# Side chains at the interface of a minibinder and a bacterial protein

The target is a cytoplasmic protein from Gammaproteobacteria.

Target sequence: MENVEKAHGHSANHRREIEKSEICGCFYCLSIFTPKEIVDWCDVYADEVGGLKYGHTAICPKCSIDSVLGSDSGYQITRDFLSQMNSRWF

Starting binder: GPPKYGLPAYVAKIIEVLSAEDAKEVLDLLEKYDDAYDFADATLELLKERHPEHKDVLREAFDAMKMWMEYLGPESVVQRFEKALRRVAAQQ

All structures and binding outcomes here are computer predictions, not measurements.

## The N-terminal loop and helix 1

What happens when p.Tyr5Val puts a smaller side chain in the binder's N-terminal loop? Predicted binding is improved, and the variant becomes the running best. Tyr5 rests against the target's Trp89, whereas valine only grazes it. Less contact does not explain the gain, but it suggests that a large aromatic ring is dispensable here.

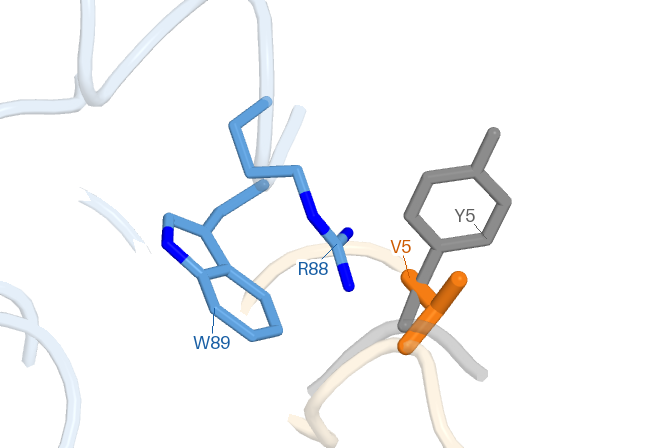
The p.Tyr5Val swap beside target Arg88 and Trp89, with the old side chain in gray, the new one in orange and target residues in blue. Only one of the repeated predictions is pictured each time, with dashes for its possible hydrogen bonds; the text counts only contacts that most of the models share.

How does p.Ala12Val fare in the binder's helix 1? It underperforms the running best in silico and is dropped. Ala12 sits against the target's Tyr28 and Phe90. Valine keeps those neighbors and reaches Ile65 too, but binder Glu16 stops leaning on Tyr28. A branched side chain may crowd a spot that a methyl group already fills, and valine is also a poorer helix former.

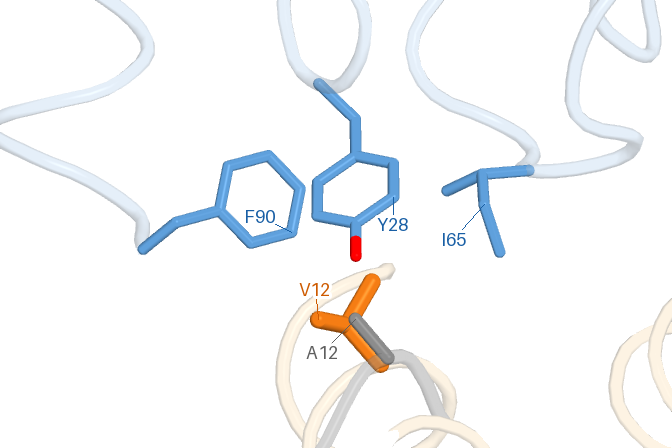
The p.Ala12Val swap with target Tyr28, Ile65 and Phe90.

One turn further along, what comes of reversing a charge with p.Glu16Lys? The swap is predicted to diminish binding sharply, so Glu16 stays. Glutamate lies against the target's Tyr28 and hydrogen bonds to it. Lysine hardly reaches the ring and cannot accept a hydrogen bond from a tyrosine hydroxyl, a plausible cost in this design. Binder Val5 settles against target Trp89, without making up the difference.

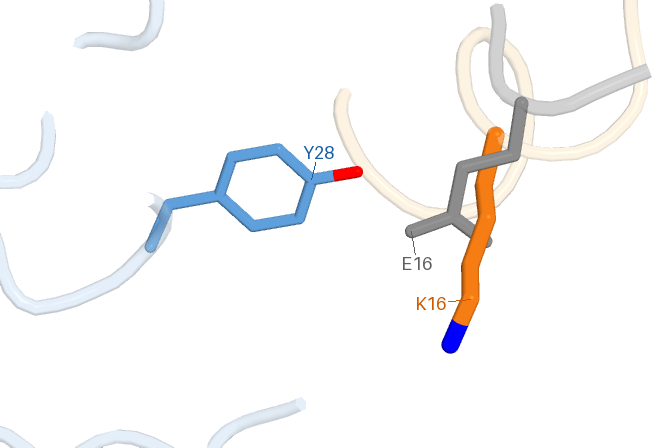
The p.Glu16Lys swap beside target Tyr28.

## Helix 5

What does p.Arg80Ile do in the binder's helix 5? By the model, the variant is far less likely to bind, and it is set aside. Arg80 lies against the target's Cys42 and Asp66 and forms salt bridges with Asp43 and Asp66. Isoleucine has neither the reach nor the positive charge to serve these acids, which may be why the model finds no reliable placement for the binder.

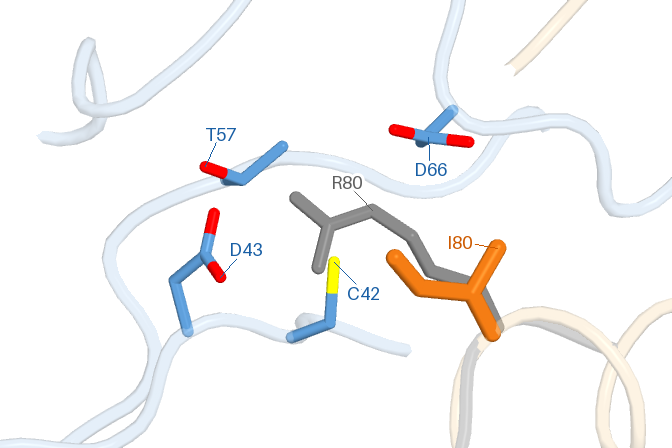
The p.Arg80Ile variant laid onto the earlier design's pose, with target Cys42, Asp43, Thr57 and Asp66.

## Helix 1 and the loop leading into it

What if p.Pro8Ala and p.Glu16Phe arrive together in helix 1? Predicted binding is reduced, and neither is kept. Alanine preserves proline's contacts with the target's Asp66 and Phe90, while phenylalanine gives up the hydrogen bond to Tyr28 and only skims that residue. New hydrogen bonds join binder Lys4's backbone to target Arg88, and binder Gln79 to the backbone of target Val44. The lost Tyr28 bond is a suspect, but this round cannot separate the swaps.

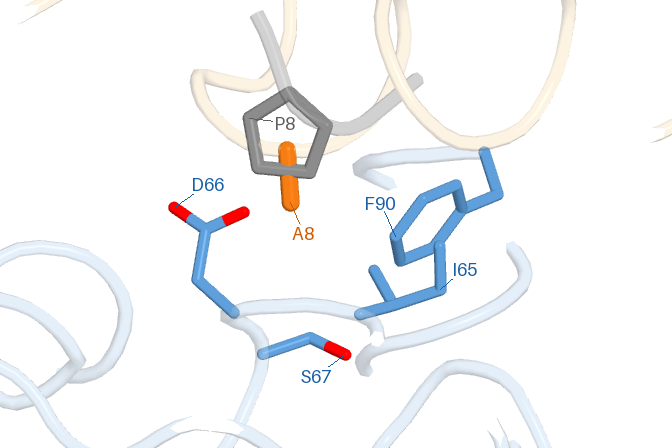
The p.Pro8Ala swap with target Ile65, Asp66, Ser67 and Phe90.

And how does p.Pro8Glu do at the same helix 1 position? It is predicted to boost binding and joins Val5 in the running best. Glutamate retains proline's contact with the target's Phe90, and also lies against the target's His8 and hydrogen bonds to it. That polar partnership seems to outweigh the nearby negative charge of target Asp66, along with the loss of binder Glu16's packing against Tyr28.

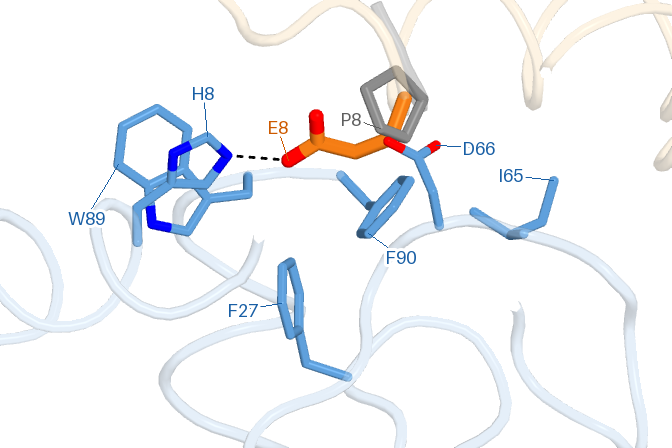
The p.Pro8Glu swap with target His8, Phe27, Ile65, Asp66, Trp89 and Phe90.

What follows when p.Gly6Tyr adds a ring to the loop just before helix 1? The design underperforms badly in silico, and Gly6 remains. Glycine only brushes the target's His8 and Trp89, while tyrosine presses against both, so the contacts alone do not account for the drop. Perhaps the loop needs a backbone shape that glycine adopts more easily than other residues.

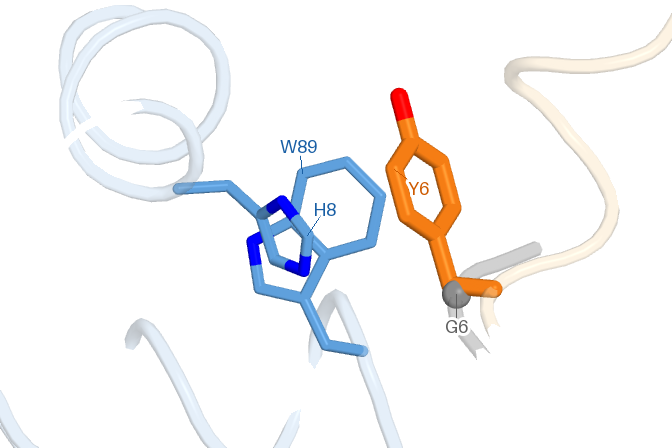
The p.Gly6Tyr swap with target His8 and Trp89.

## Helix 5 at position 79

How does the binder respond to p.Gln79Met, which exchanges a polar side chain for a nonpolar one of similar length? Predicted binding is greatly reduced, and the swap is discarded. Gln79 rests on the target's Cys42 and hydrogen bonds to the backbone of Asp43. With methionine, the model cannot settle on an arrangement for the complex. Matching the length is apparently not enough where a target backbone group needs a polar partner.

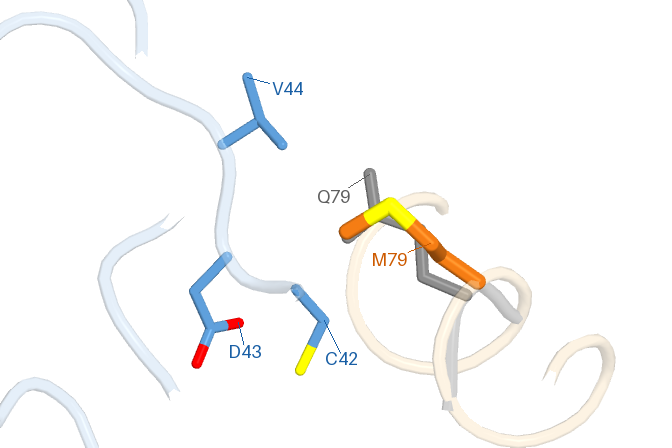
The p.Gln79Met variant laid onto the earlier design's pose, with target Cys42, Asp43 and Val44.

## Along helix 1

With Glu8 now in the binder, what does p.Glu16Lys do? The variant is less likely to bind, by the model, though the drop is milder than before, and Glu16 stays. This time lysine does lie against the target's Tyr28, but glutamate's hydrogen bond is again missing. In this setting, touching the ring seems an incomplete substitute for that bond.

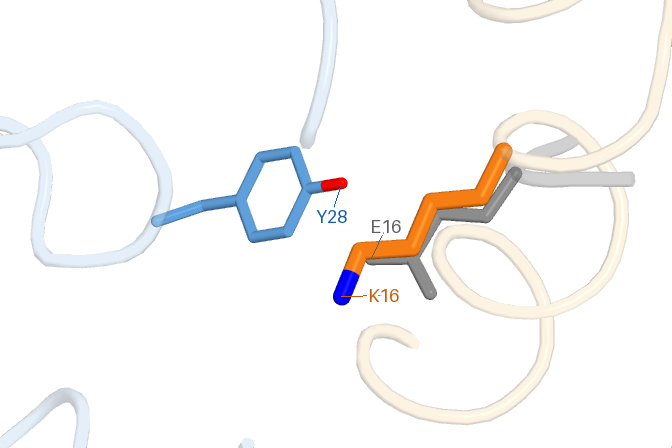
The p.Glu16Lys swap and target Tyr28.

Suppose both glutamates are replaced with shorter residues, through p.Glu8Thr and p.Glu16Asp: what then? The pair is predicted to diminish binding severely and is not carried forward. The running best uses Glu8 to hydrogen bond to the target's His8 and Glu16 to do the same with Tyr28. Shorter side chains might fall short of either partner, but the modelled complex is too uncertain to show this, and neither swap can be singled out.

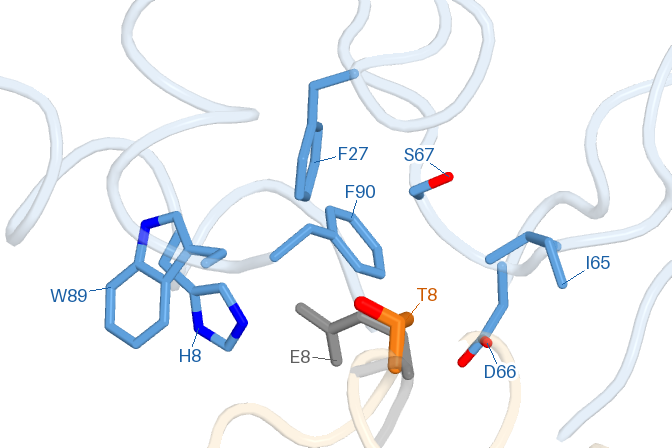
The p.Glu8Thr swap with target His8, Phe27, Ile65, Asp66, Trp89 and Phe90.

What about p.Leu7Pro, at the start of helix 1, combined with p.Glu16Lys? This design outperforms the running best in silico, and both swaps are carried forward. Neither Leu7 nor Pro7 makes a lasting contact with the target, and Lys16 loses the hydrogen bond to Tyr28, scarcely meeting that residue. Elsewhere, binder Val5 comes to rest on target Trp89, and binder Glu8 on target Asp66.

Because p.Glu16Lys alone underperformed on this same background, the comparison points to the proline. Proline often suits the first turn of a helix, and its rigidity may help position the neighboring residues. Whether it would do still better alongside Glu16 is untested.

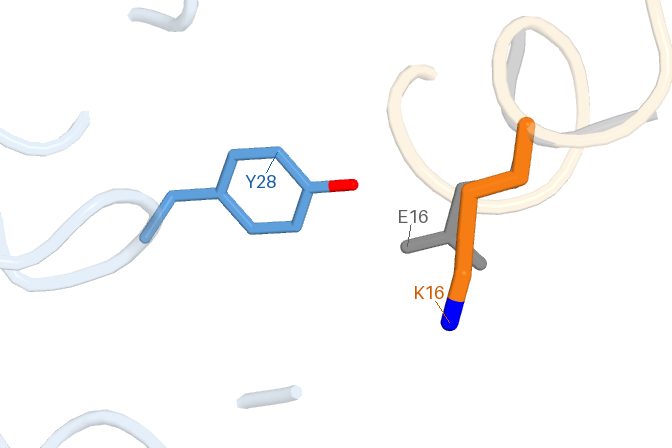
The p.Glu16Lys swap, made together with p.Leu7Pro, beside target Tyr28.

How does p.Glu8His fare in this new running best? Predicted binding falls steeply, so Glu8 is retained. The binder's new histidine still hydrogen bonds to the target's His8 and touches Asp66 and Phe90. It even adds Phe27 and removes the clash of like charges with Asp66. However, binder Lys4 loses its backbone hydrogen bond to target Arg88. The ring may shift the adjoining loop, although the contacts hardly explain so large a fall.

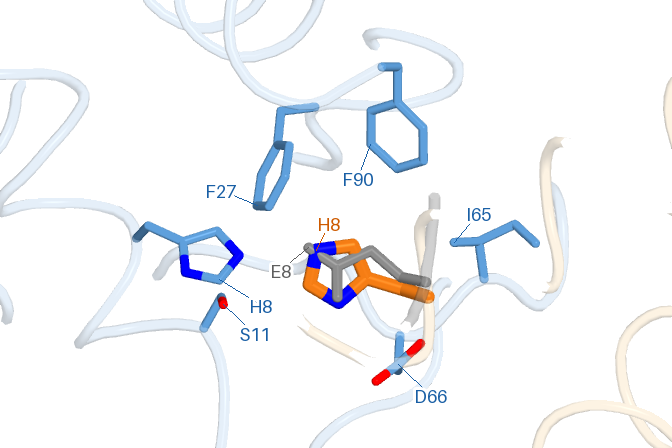
The p.Glu8His swap with target His8, Phe27, Asp66 and Phe90.

## Helices 5 and 1

Near the far end of helix 5, what is the effect of p.Arg87Gln? The model makes this variant much less likely to bind, and Arg87 stays. Arginine hydrogen bonds to the backbone of the target's Pro61 and Lys62 and to Ser64, while lying along Lys62 and Ser64. Glutamine bonds to Lys62 and Ser64 and touches Cys63, but misses Pro61.

Across the interface, binder Val5 and Ala9 lose their contacts with target Trp89 and Phe90, while binder Glu8 and Val11 pick up target Phe27 and Ile65. Arginine's longer reach may therefore help set how the whole binder sits.

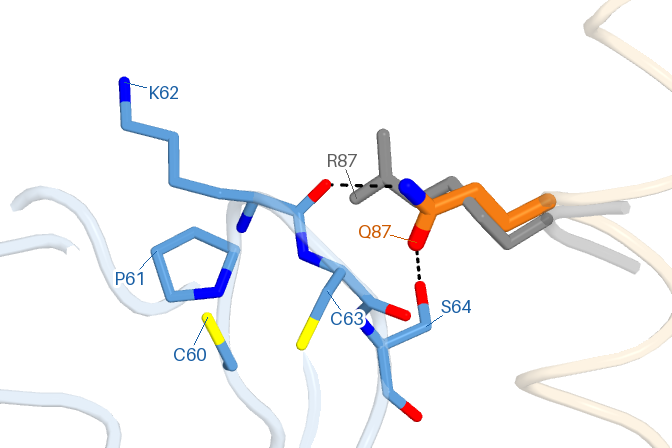
The p.Arg87Gln swap with target Cys60, Pro61, Lys62, Cys63 and Ser64.

What happens with a hydrophobic swap in each helix, p.Ala12Leu and p.Arg87Phe? Together they underperform by a wide margin in silico, and both are dropped. No dependable bound structure emerges. Leucine could crowd the target's Tyr28 and Phe90, and a phenylalanine side chain cannot supply arginine's hydrogen bonds to the Pro61 to Ser64 loop. Both ideas fit the earlier single swaps, but the blame cannot be divided here.

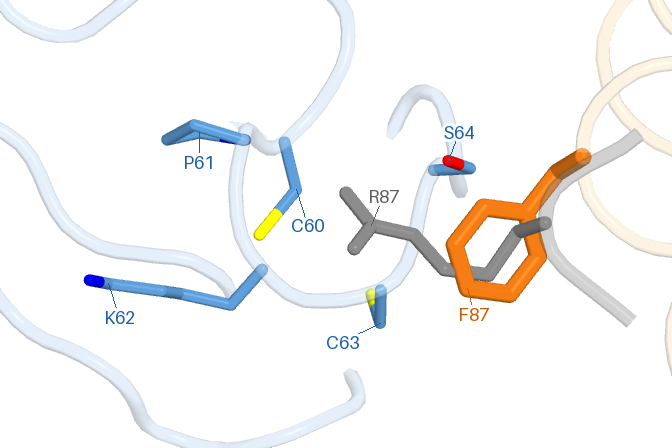
The p.Arg87Phe swap with target Cys60, Pro61, Lys62, Cys63 and Ser64.

What if p.Arg80Gly removes a helix 5 side chain altogether? Predicted binding is drastically reduced, and the running best stands. As with isoleucine, the model cannot place the binder with any certainty. Glycine may also loosen the helix, but what these replacements share is the absence of a long, positive side chain to pair with the target's Asp43 and Asp66, making that the likelier cause.

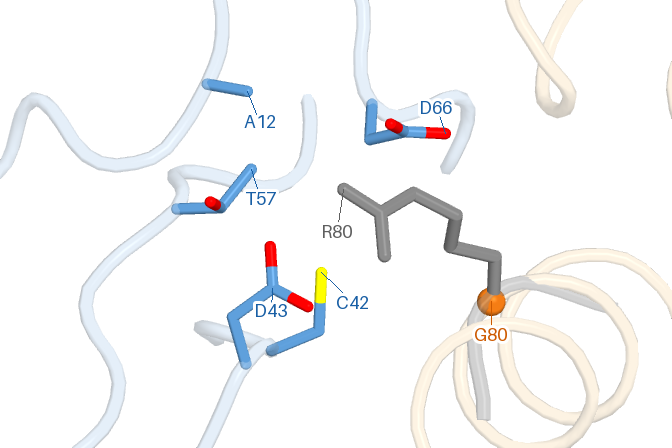
The p.Arg80Gly variant laid onto the earlier design's pose, with target Cys42, Asp43, Thr57 and Asp66.

And what does deleting just a methyl group do, with p.Ala9Gly in helix 1? The swap is predicted to diminish binding greatly and is not kept. Ala9 sits against the target's Phe90, and with glycine the binder's position becomes uncertain. Alanine probably contributes both a snug contact with the ring and a stiffer helix than glycine allows.

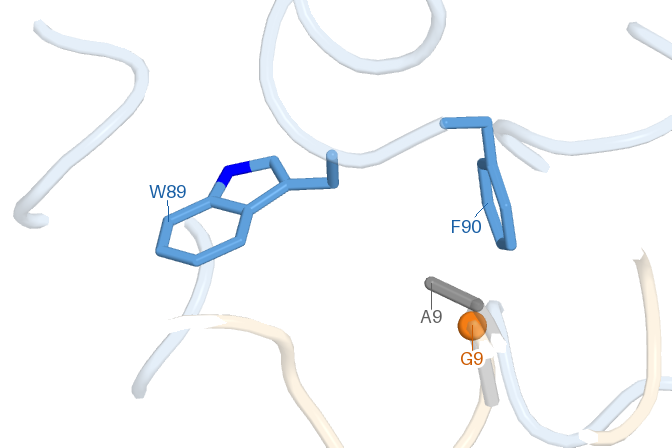
The p.Ala9Gly swap with target Trp89 and Phe90.

What comes of pairing p.Glu8Gln in helix 1 with p.Ala84Glu in helix 5? By the model, the design is far less likely to bind, so neither swap is adopted. Glutamine removes the charge from the residue that hydrogen bonds to the target's His8. Glutamate adds bulk and charge where Ala84 only just meets the target's Ser64 and Ile65. Either could be disruptive, but without a trustworthy structure or separate tests, the cause stays open.

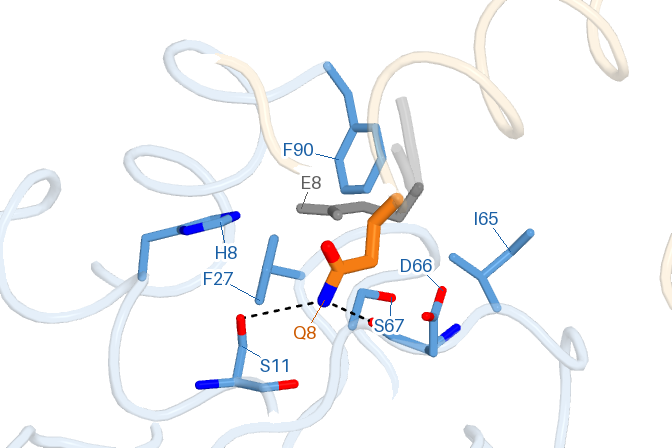
The p.Glu8Gln swap with target His8, Phe27, Ile65, Asp66 and Phe90.

## The interface as a whole

The best design overall carries p.Tyr5Val, p.Leu7Pro, p.Pro8Glu and p.Glu16Lys. Its predicted binding is much improved over the start, and the model is confident in its interface.

Final binder: GPPKVGPEAYVAKIIKVLSAEDAKEVLDLLEKYDDAYDFADATLELLKERHPEHKDVLREAFDAMKMWMEYLGPESVVQRFEKALRRVAAQQ

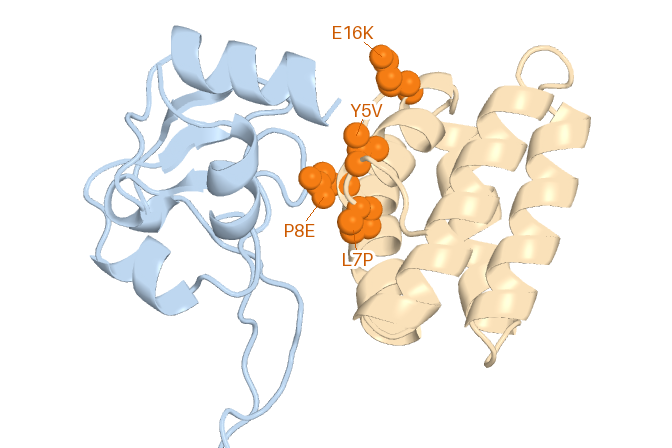
The whole final complex, with the target in pale blue, the binder in pale orange and side chains that differ from the start as orange spheres.

So what does this target want? On the binder's helix 5, the predictions favor long polar and positive side chains: Arg80 between the target's Asp43 and Asp66, Gln79 at the Asp43 backbone, and Arg87 along the Pro61 to Ser64 loop. Binder Ser76 also hydrogen bonds to target Asp43, and binder Lys83 forms a salt bridge with target Asp40, though neither was varied.

On helix 1, they favor alanines at 9 and 12 against the target's aromatic Phe90 and Tyr28, and glutamate at 8 facing the target's His8. Leading into that helix, they favor valine at 5 beside target Trp89, glycine at 6 and proline at 7, with Lys4's backbone bonded to target Arg88. Lysine at 16 does well only in the company of Pro7; otherwise glutamate is preferred.

The predictions argue against shortening or neutralizing the arginines, making position 79 nonpolar, putting glycine at 9, or adding bulk at 6 or 12. Extra contact alone is a poor guide, since several swaps touch more of the target and still reduce predicted binding.